# Variants of a minibinder against a DUF7344 domain-containing protein

The target was a DUF7344 domain-containing protein from Halobacteria.

Target sequence: MSDSTSRNDESLADSRSASASRLDSLFDVLTDQRRRFAIRCLIEYDTPMTLADLADEVAVREEERPLSEIPAEDVMQVYLSLYHAHIPKLVDVGVADYSQEQDLVYFEESQRIERILDALPADE

Starting binder: SEEELRKIFRYNAFILLALYRELFPSSEITDEDLDELVDLAVKAGMDKDELMAYFREQVEKKRN

Computed backbone of the complex, before any changes:
């Protein structure tokens, strides 16, 4: 069946422009190590997660030692950065959603981002 | 240190390549596609010449 590849150049340009815009926004999201750790936690532990639990898990990955050995103020700083900067960024680009009433983070784009992260070298 | 910066550069280049493969489902990457990738990476602060060298290196690894 000829599905008319009588192409509309505007349609192709629109699709490519949307993909390019998505690439730019996801690249910005993924170039920050803390955001990568947060996304991996959200994938690994099934969402929703409380932001407090997410901060604990991110801190463990960053410090590479058990939570009991991480100063509480360091975990608090991770929580504050997630709350004020990183989670809003993930929500803005559509990777996550956040319920402030319940302090819950939901991961929204697991299939594509998971494949990308799995293709990357280990975060060190 | 220069070595830490080079590791970050290579990691970001790998992120960009992986993203491109996911978002542009086509059978072939054109020179125009590569130019767009380079422009985005330069906007993010990556060095153009190092990026082109990295992409060429990845093409050669694919042959092995």
């Amino acid at each position: 069946m000829s599905d008319s590849t009588s192409r509309n150049d505007e349609s192709l340009a629109d699709s490519r422009s949307a993909s390019a815009s998505r690439l730019d926004s996801l690249f910005d999201v993924l170039t920050d190590q803390r955001r990568r750790f947060a996304i991996r936690c959200l994938i690994e532990y099934d969402t929703p997660m409380t932001l407090a639990d997410l901060a604990d898990e991110v801190a463990v990955r960053e410090e590479e030692r058990p939570l009991s050995e991480i100063p509480a103020e360091d975990v608090m700083q991770v929580y504050l950065s997630l709350y004020h900067a990183h989670i809003p960024k993930l929500v803005d680009v559509g990777v996550a959603d956040y319920s402030q009433e319940q302090d819950l983070v939901y991961f929204e784009e697991s299939q594509r981002i998971e494949r990308i992260l799995d293709a990357l070298p280990a975060d060190e | 240190s220069e070595e830490e910066l080079r590791k970050i550069f290579r990691y970001n280049a790998f992120i960009l390549l992986a993203l491109y493969r996911e978002l542009f489902p086509s059978s072939e990457i054109t020179d125009e596609d590569l130019d767009e990738l380079v422009d985005l990476a330069v906007k993010a602060g990556m060095d153009k010449d190092e990026l082109m060298a990295y992409f060429r290196e990845q093409v050669e690894k694919k042959r092995n």

Every structure and binding effect described here was predicted by computation, not measured.

## I15M, E36Y and K43R

Binder Ile15 lay against target Phe27, Leu30 and Leu120, binder Lys43 paired with target Asp24, and binder Glu36 had no regular partner. The predicted consequence of swapping all three was greatly weakened binding. The mutant could not be placed reliably on the target, and no single swap could be blamed.

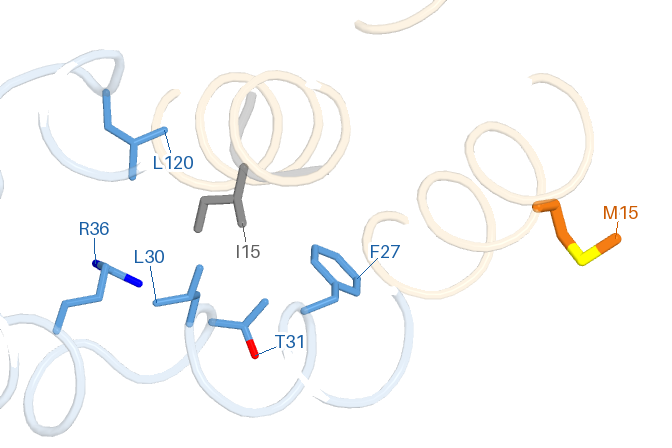
I15M laid onto the earlier pose, with the old side chain gray, the new one orange, and target Phe27, Leu30, Thr31, Arg36 and Leu120 blue. Only one of the repeated predictions is pictured each time, with dashes for its possible hydrogen bonds; the text goes by what most predictions agree on, which may be fewer bonds.

## N12H

Asn12, in the binder's first helix, touched target Phe27 and Thr31. The N12H change was predicted to hurt binding. No dependable binding arrangement emerged; the imidazole ring may have been too bulky for this spot.

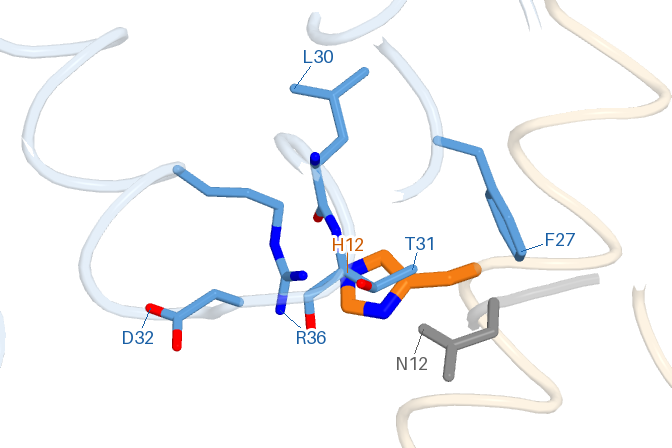
N12H laid onto the earlier pose, with target Phe27, Leu30, Thr31, Asp32 and Arg36.

## N12D

The same binder asparagine, beside target Phe27 and Thr31, became a similarly shaped acid. With N12D, modelled binding improved, and the swap was carried forward. Aspartate kept both contacts, while binder Lys48 gained a contact with target Phe27 and a salt bridge to target Asp28. The new charge may have helped position that lysine, although contacts with target Arg16 were lost.

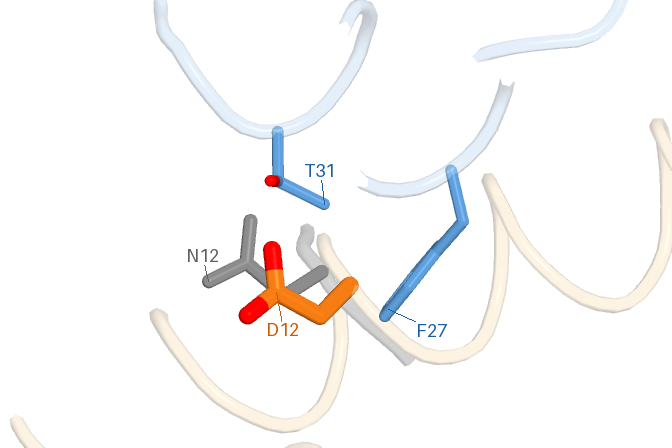
N12D with target Phe27 and Thr31.

## L16A

Leu16, in the binder's first helix, rested on target Leu23 and Phe27. Against the best design so far, L16A was predicted to leave a far poorer binder. Its placement became uncertain, perhaps because alanine covered too little of that hydrophobic surface in this background.

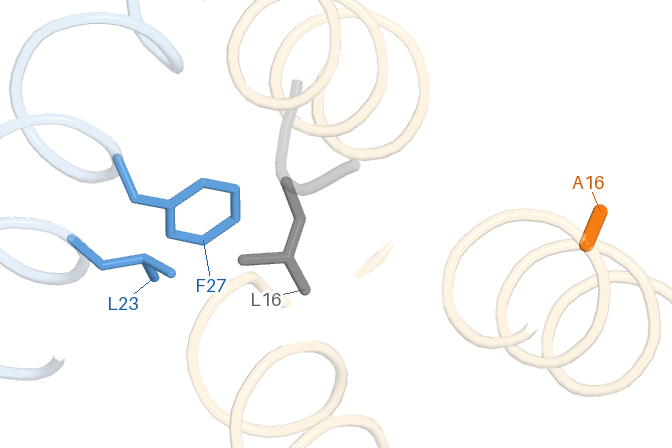
L16A laid onto the earlier pose, with target Leu23 and Phe27.

## Y11R, D12N, F14Q and E36Q

Binder Tyr11 met target Arg36, Leu120 and Pro121, hydrogen bonding to the proline's backbone. Binder Asp12 touched target Phe27 and Thr31, binder Phe14 touched target Pro121, and binder Glu36 had no lasting contact. Together, the swaps were expected to strengthen the complex, and all four were kept.

Arg11 formed a salt bridge with target Asp123 and hydrogen bonds to the backbone of target Pro121 and Ala122, despite the like charge of target Arg36 nearby. Asn12 retained target Thr31, Gln14 retained target Pro121, and Gln36 stayed free. The polar links to the target's terminal loop plausibly helped, but no swap was isolated.

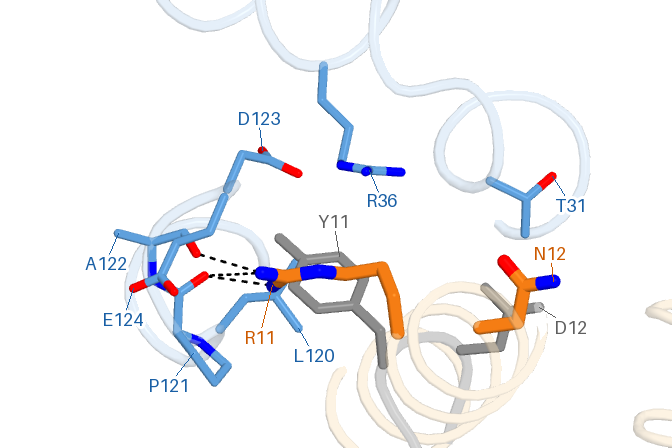
Y11R and D12N with target Thr31, Arg36 and Leu120 through Glu124.

## Q14E, A18V, F24E and K48E

Binder Gln14 touched target Pro121, and binder Ala18 grazed target Ile116, Ala119 and Leu120. Phe24, in a binder loop, met target Ser19, while binder Lys48 engaged target Phe27, Asp28 and Thr31. Carrying these swaps, the binder was predicted to attach much less firmly.

Glu14 kept its contact and Val18 pressed on target Ile116 and Ala119, but Glu24 and Glu48 found no partners. Losing an aromatic contact and reversing the charge that had paired with target Asp28 were possible causes.

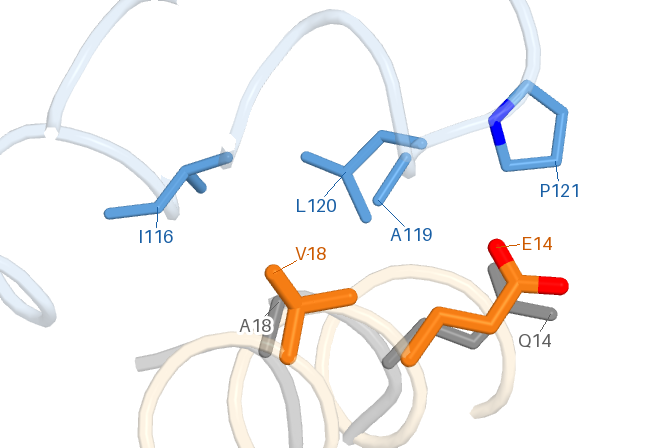
A18V and Q14E with target Ile116, Ala119, Leu120 and Pro121.

## L16A

In the best design so far, binder Leu16 leaned only on target Phe27. The computed consequence of L16A was greatly weakened binding. Alanine still reached that ring, and binder Asn12 gained it too, so the contacts did not explain the drop.

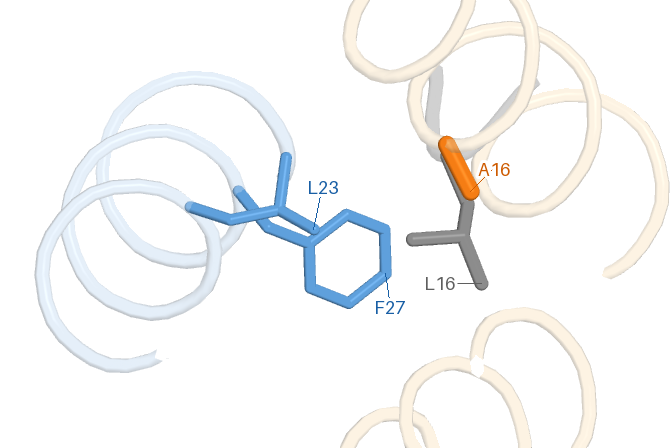
L16A with target Leu23 and Phe27.

## L51A

Leu51, in the binder's third helix, only brushed target Phe27. The L51A change was predicted to be roughly neutral for binding and was not retained. Alanine made no persistent contact, and gains and losses elsewhere apparently balanced.

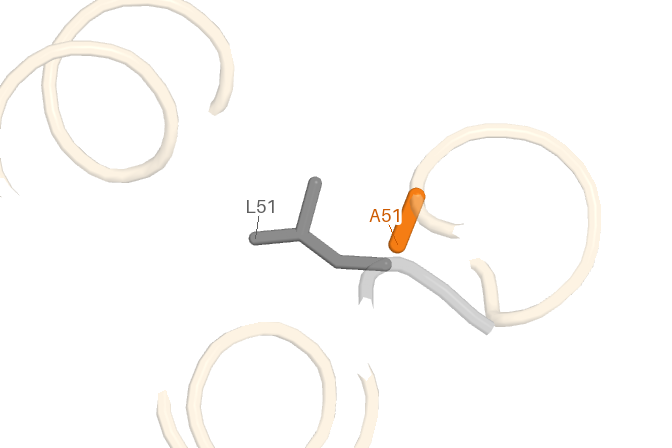
L51A with the old binder laid onto the new pose and no target residue near enough to draw.

## A18F

Ala18, in the binder's first helix, lay just within reach of target Ile116, Ala119 and Leu120. With A18F, modelled binding weakened sharply. The ring contacted target Ile116 and Ala119, but binder Ile15 lost target Thr31 and Arg36, and binder Glu22 lost target Ile116. The added bulk probably wedged the helix away from the surface.

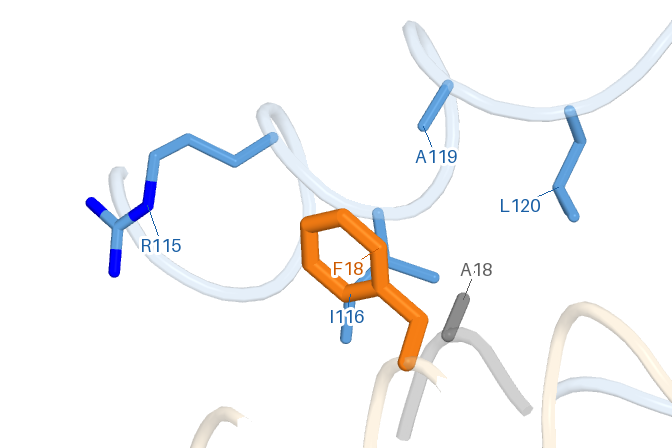
A18F with target Arg115, Ile116, Ala119 and Leu120.

## N12T

Binder Asn12 now touched only target Thr31. Against the best design so far, N12T was predicted to leave a poorer binder. Threonine contacted target Phe27 instead, and binder Glu22 lost its salt bridge to target Arg112. Taken with the histidine and aspartate mutants, this suggested a preference for the shape that asparagine and aspartate share.

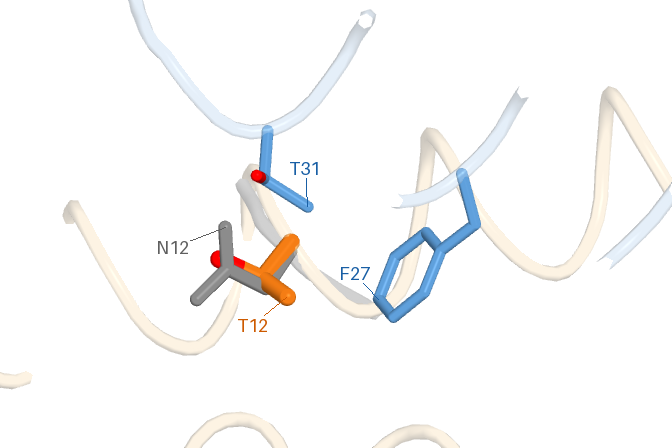
N12T with target Phe27 and Thr31.

## R11Y, L19I and S26G

Binder Arg11 engaged target Arg36 and Pro121 through Asp123, and binder Leu19 sat among target Leu23, Leu26, Phe27 and Ile116. Ser26, in a binder loop, had no regular partner. These swaps were expected to weaken the complex.

Tyr11 gained target Leu120 but gave up the salt bridge, while Ile19 added target Leu30. Glycine may have loosened the loop, although its effect was not tested alone.

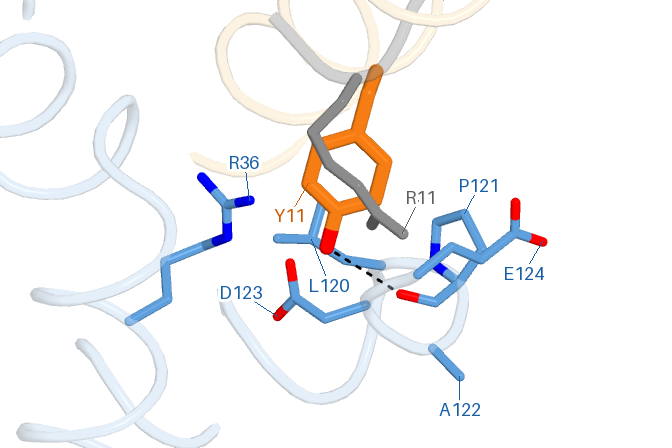
R11Y with target Arg36 and Leu120 through Glu124.

## R11Y, L16A and L19I

Binder Arg11, on the target's terminal loop, and binder Leu19, in the hydrophobic patch, were swapped along with binder Leu16, which touched target Phe27. Carrying all three swaps, the binder was predicted to attach less firmly. Tyr11 and Ile19 made the same contacts as in the preceding mutant, and Ala16 still met target Phe27. The penalty was milder than for L16A alone, hinting that the other swaps made alanine easier to accommodate.

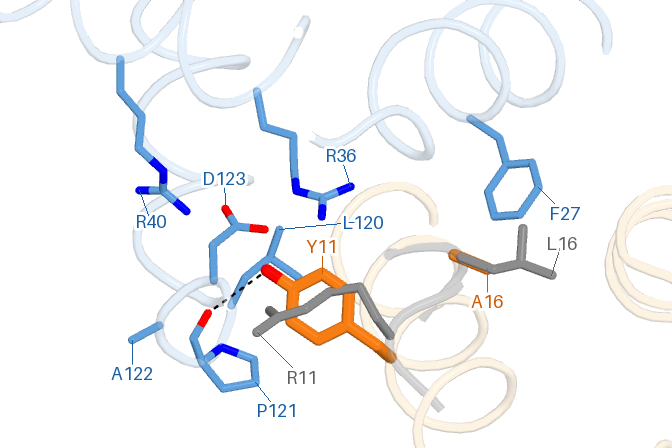
R11Y and L16A with target Phe27, Arg36, Arg40 and Leu120 through Asp123.

## R11K, L16F and L51F

Binder Arg11 held the target's terminal loop, while binder Leu16 and, marginally, Leu51 touched target Phe27. The predicted consequence of these swaps was weakened binding. Lys11 formed salt bridges with target Asp123 and Glu124, Phe16 covered target Leu23 and Phe27, and Phe51 had no stable contact. Losses elsewhere, at target Thr31 and Arg112, may have outweighed the gains.

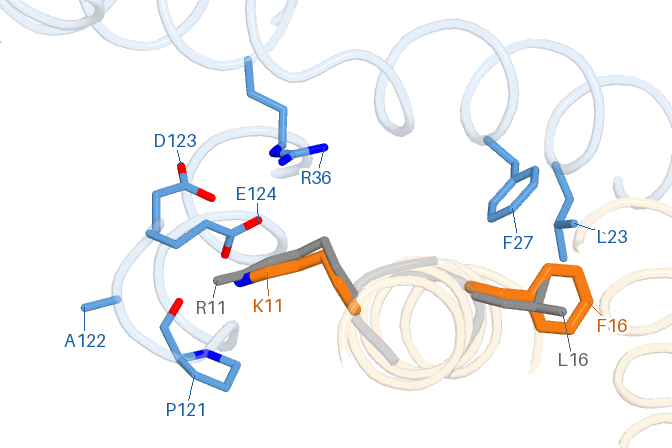
R11K and L16F with target Leu23, Phe27, Arg36 and Pro121 through Glu124.

## R11Y, L19I and L51A

Binder Arg11 paired with target Asp123, binder Leu19 occupied the hydrophobic patch, and binder Leu51 skimmed target Phe27. The combined change was predicted to help binding, and this mutant became the best design so far.

Tyr11 lay against target Arg36, Leu120 and Pro121, Ile19 added target Leu30, and Ala51 stayed clear. L51A had been neutral alone, and the other two swaps had fared poorly in different company, so the benefit seemed to depend on the combination. A smaller residue 51 perhaps let the binder's helices settle differently.

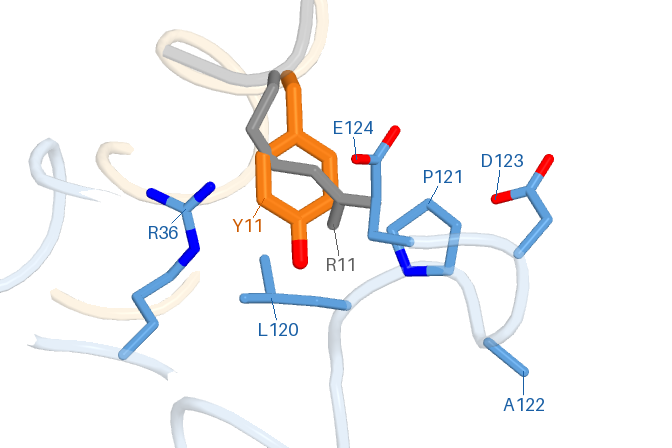
R11Y with target Arg36 and Leu120 through Glu124.

## I19Y

Binder Ile19 nestled among target Leu23, Leu26, Phe27, Leu30 and Ile116. With I19Y, computed binding weakened greatly. No reliable placement was found, probably because a large ring tipped with a hydroxyl did not fit this nonpolar site.

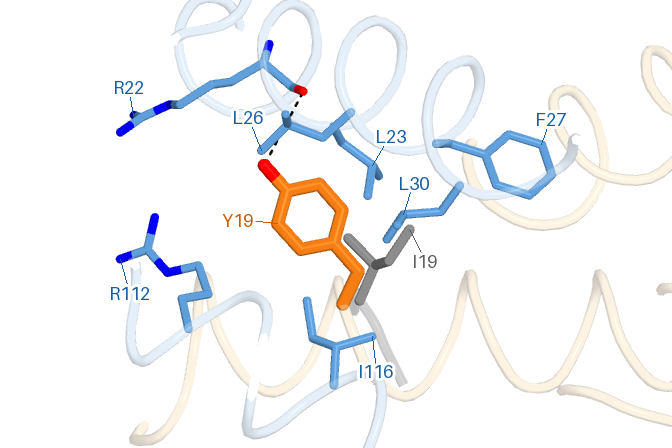
I19Y laid onto the earlier pose, with target Arg22, Leu23, Leu26, Phe27, Leu30, Arg112 and Ile116.

## L16A

Binder Leu16 still touched target Phe27, now in a design bearing Tyr11, Ile19 and Ala51. Against the best design so far, L16A was predicted to yield a better binder, and it was kept.

Alanine preserved the contact, binder Ile15 traded target Phe27 for Thr31, and binder Gln36 gained a hydrogen bond to target Asp24. This mutant differed from the unfavorable R11Y, L16A and L19I mutant only by L51A. Binder positions 16 and 51 therefore appeared coupled, possibly through packing around target Phe27.

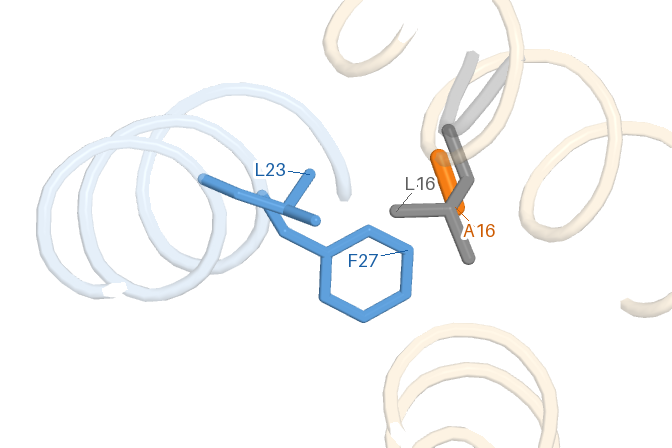
L16A with target Leu23 and Phe27.

## L23Y

The binder's Leu23, at the end of its first helix, touched the target's Ser19, Arg22 and Leu23. L23Y was expected to weaken the complex. Tyrosine hydrogen bonded to target Arg22 and Arg112 and reached target Leu26, but left target Ser19 and Leu23. The new polar bonds apparently did not repay the lost packing.

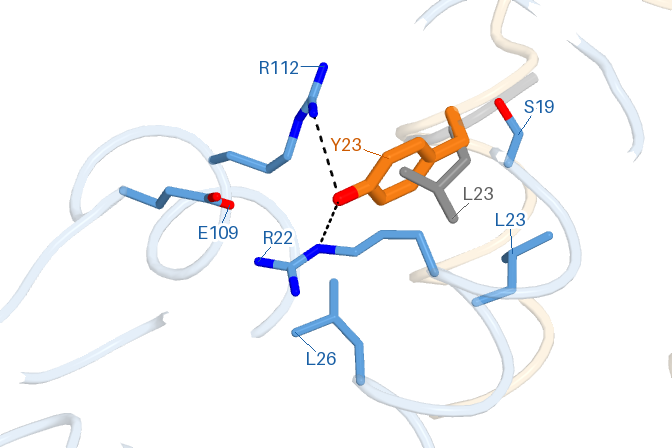
L23Y with target Ser19, Arg22, Leu23, Leu26, Glu109 and Arg112.

## F14Q, L16A, L19I, E36Q and L51A together

The best design overall differed from the start by these five swaps. It was predicted to bind far better, with a confidently modelled interface.

Final binder: SEEELRKIFRYNAQIALAIYRELFPSSEITDEDLDQLVDLAVKAGMDKDEAMAYFREQVEKKRN

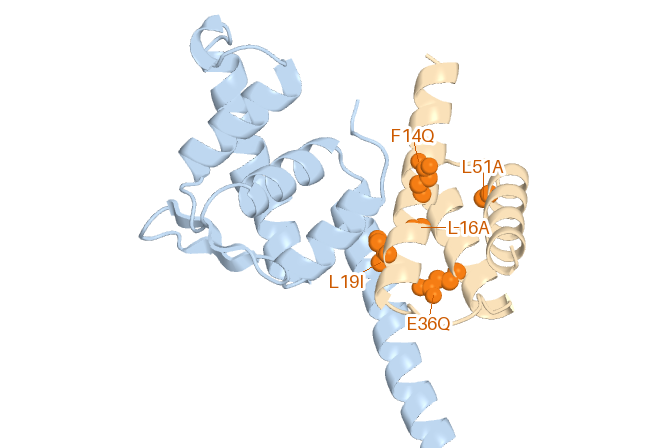
The final complex, with the target pale blue, the binder pale orange and side chains that differ from the start as orange spheres.

## What the target wants from a binder

The predictions favored a first helix that laid binder Ile15 and Ile19 across the target's hydrophobic surface of Leu23, Leu26, Phe27, Leu30, Ile116 and Leu120. They favored branched aliphatic side chains at binder positions 19 and 23, alanine at 18, and asparagine or aspartate at 12. Either tyrosine or arginine at binder position 11 could hold the target's terminal loop, depending on the accompanying swaps. Polar contacts completed the final model: binder Glu22 with target Arg112 and Arg115, binder Asp33 with target Arg16, and binder Gln36 with target Asp24.

The predictions disfavored aromatic rings at binder positions 18, 19 and 23, histidine or threonine at 12, and a combination that put acids at 14, 24 and 48 alongside Val18. At binder position 16 they preferred leucine to alanine unless Tyr11, Ile19 and Ala51 were all present.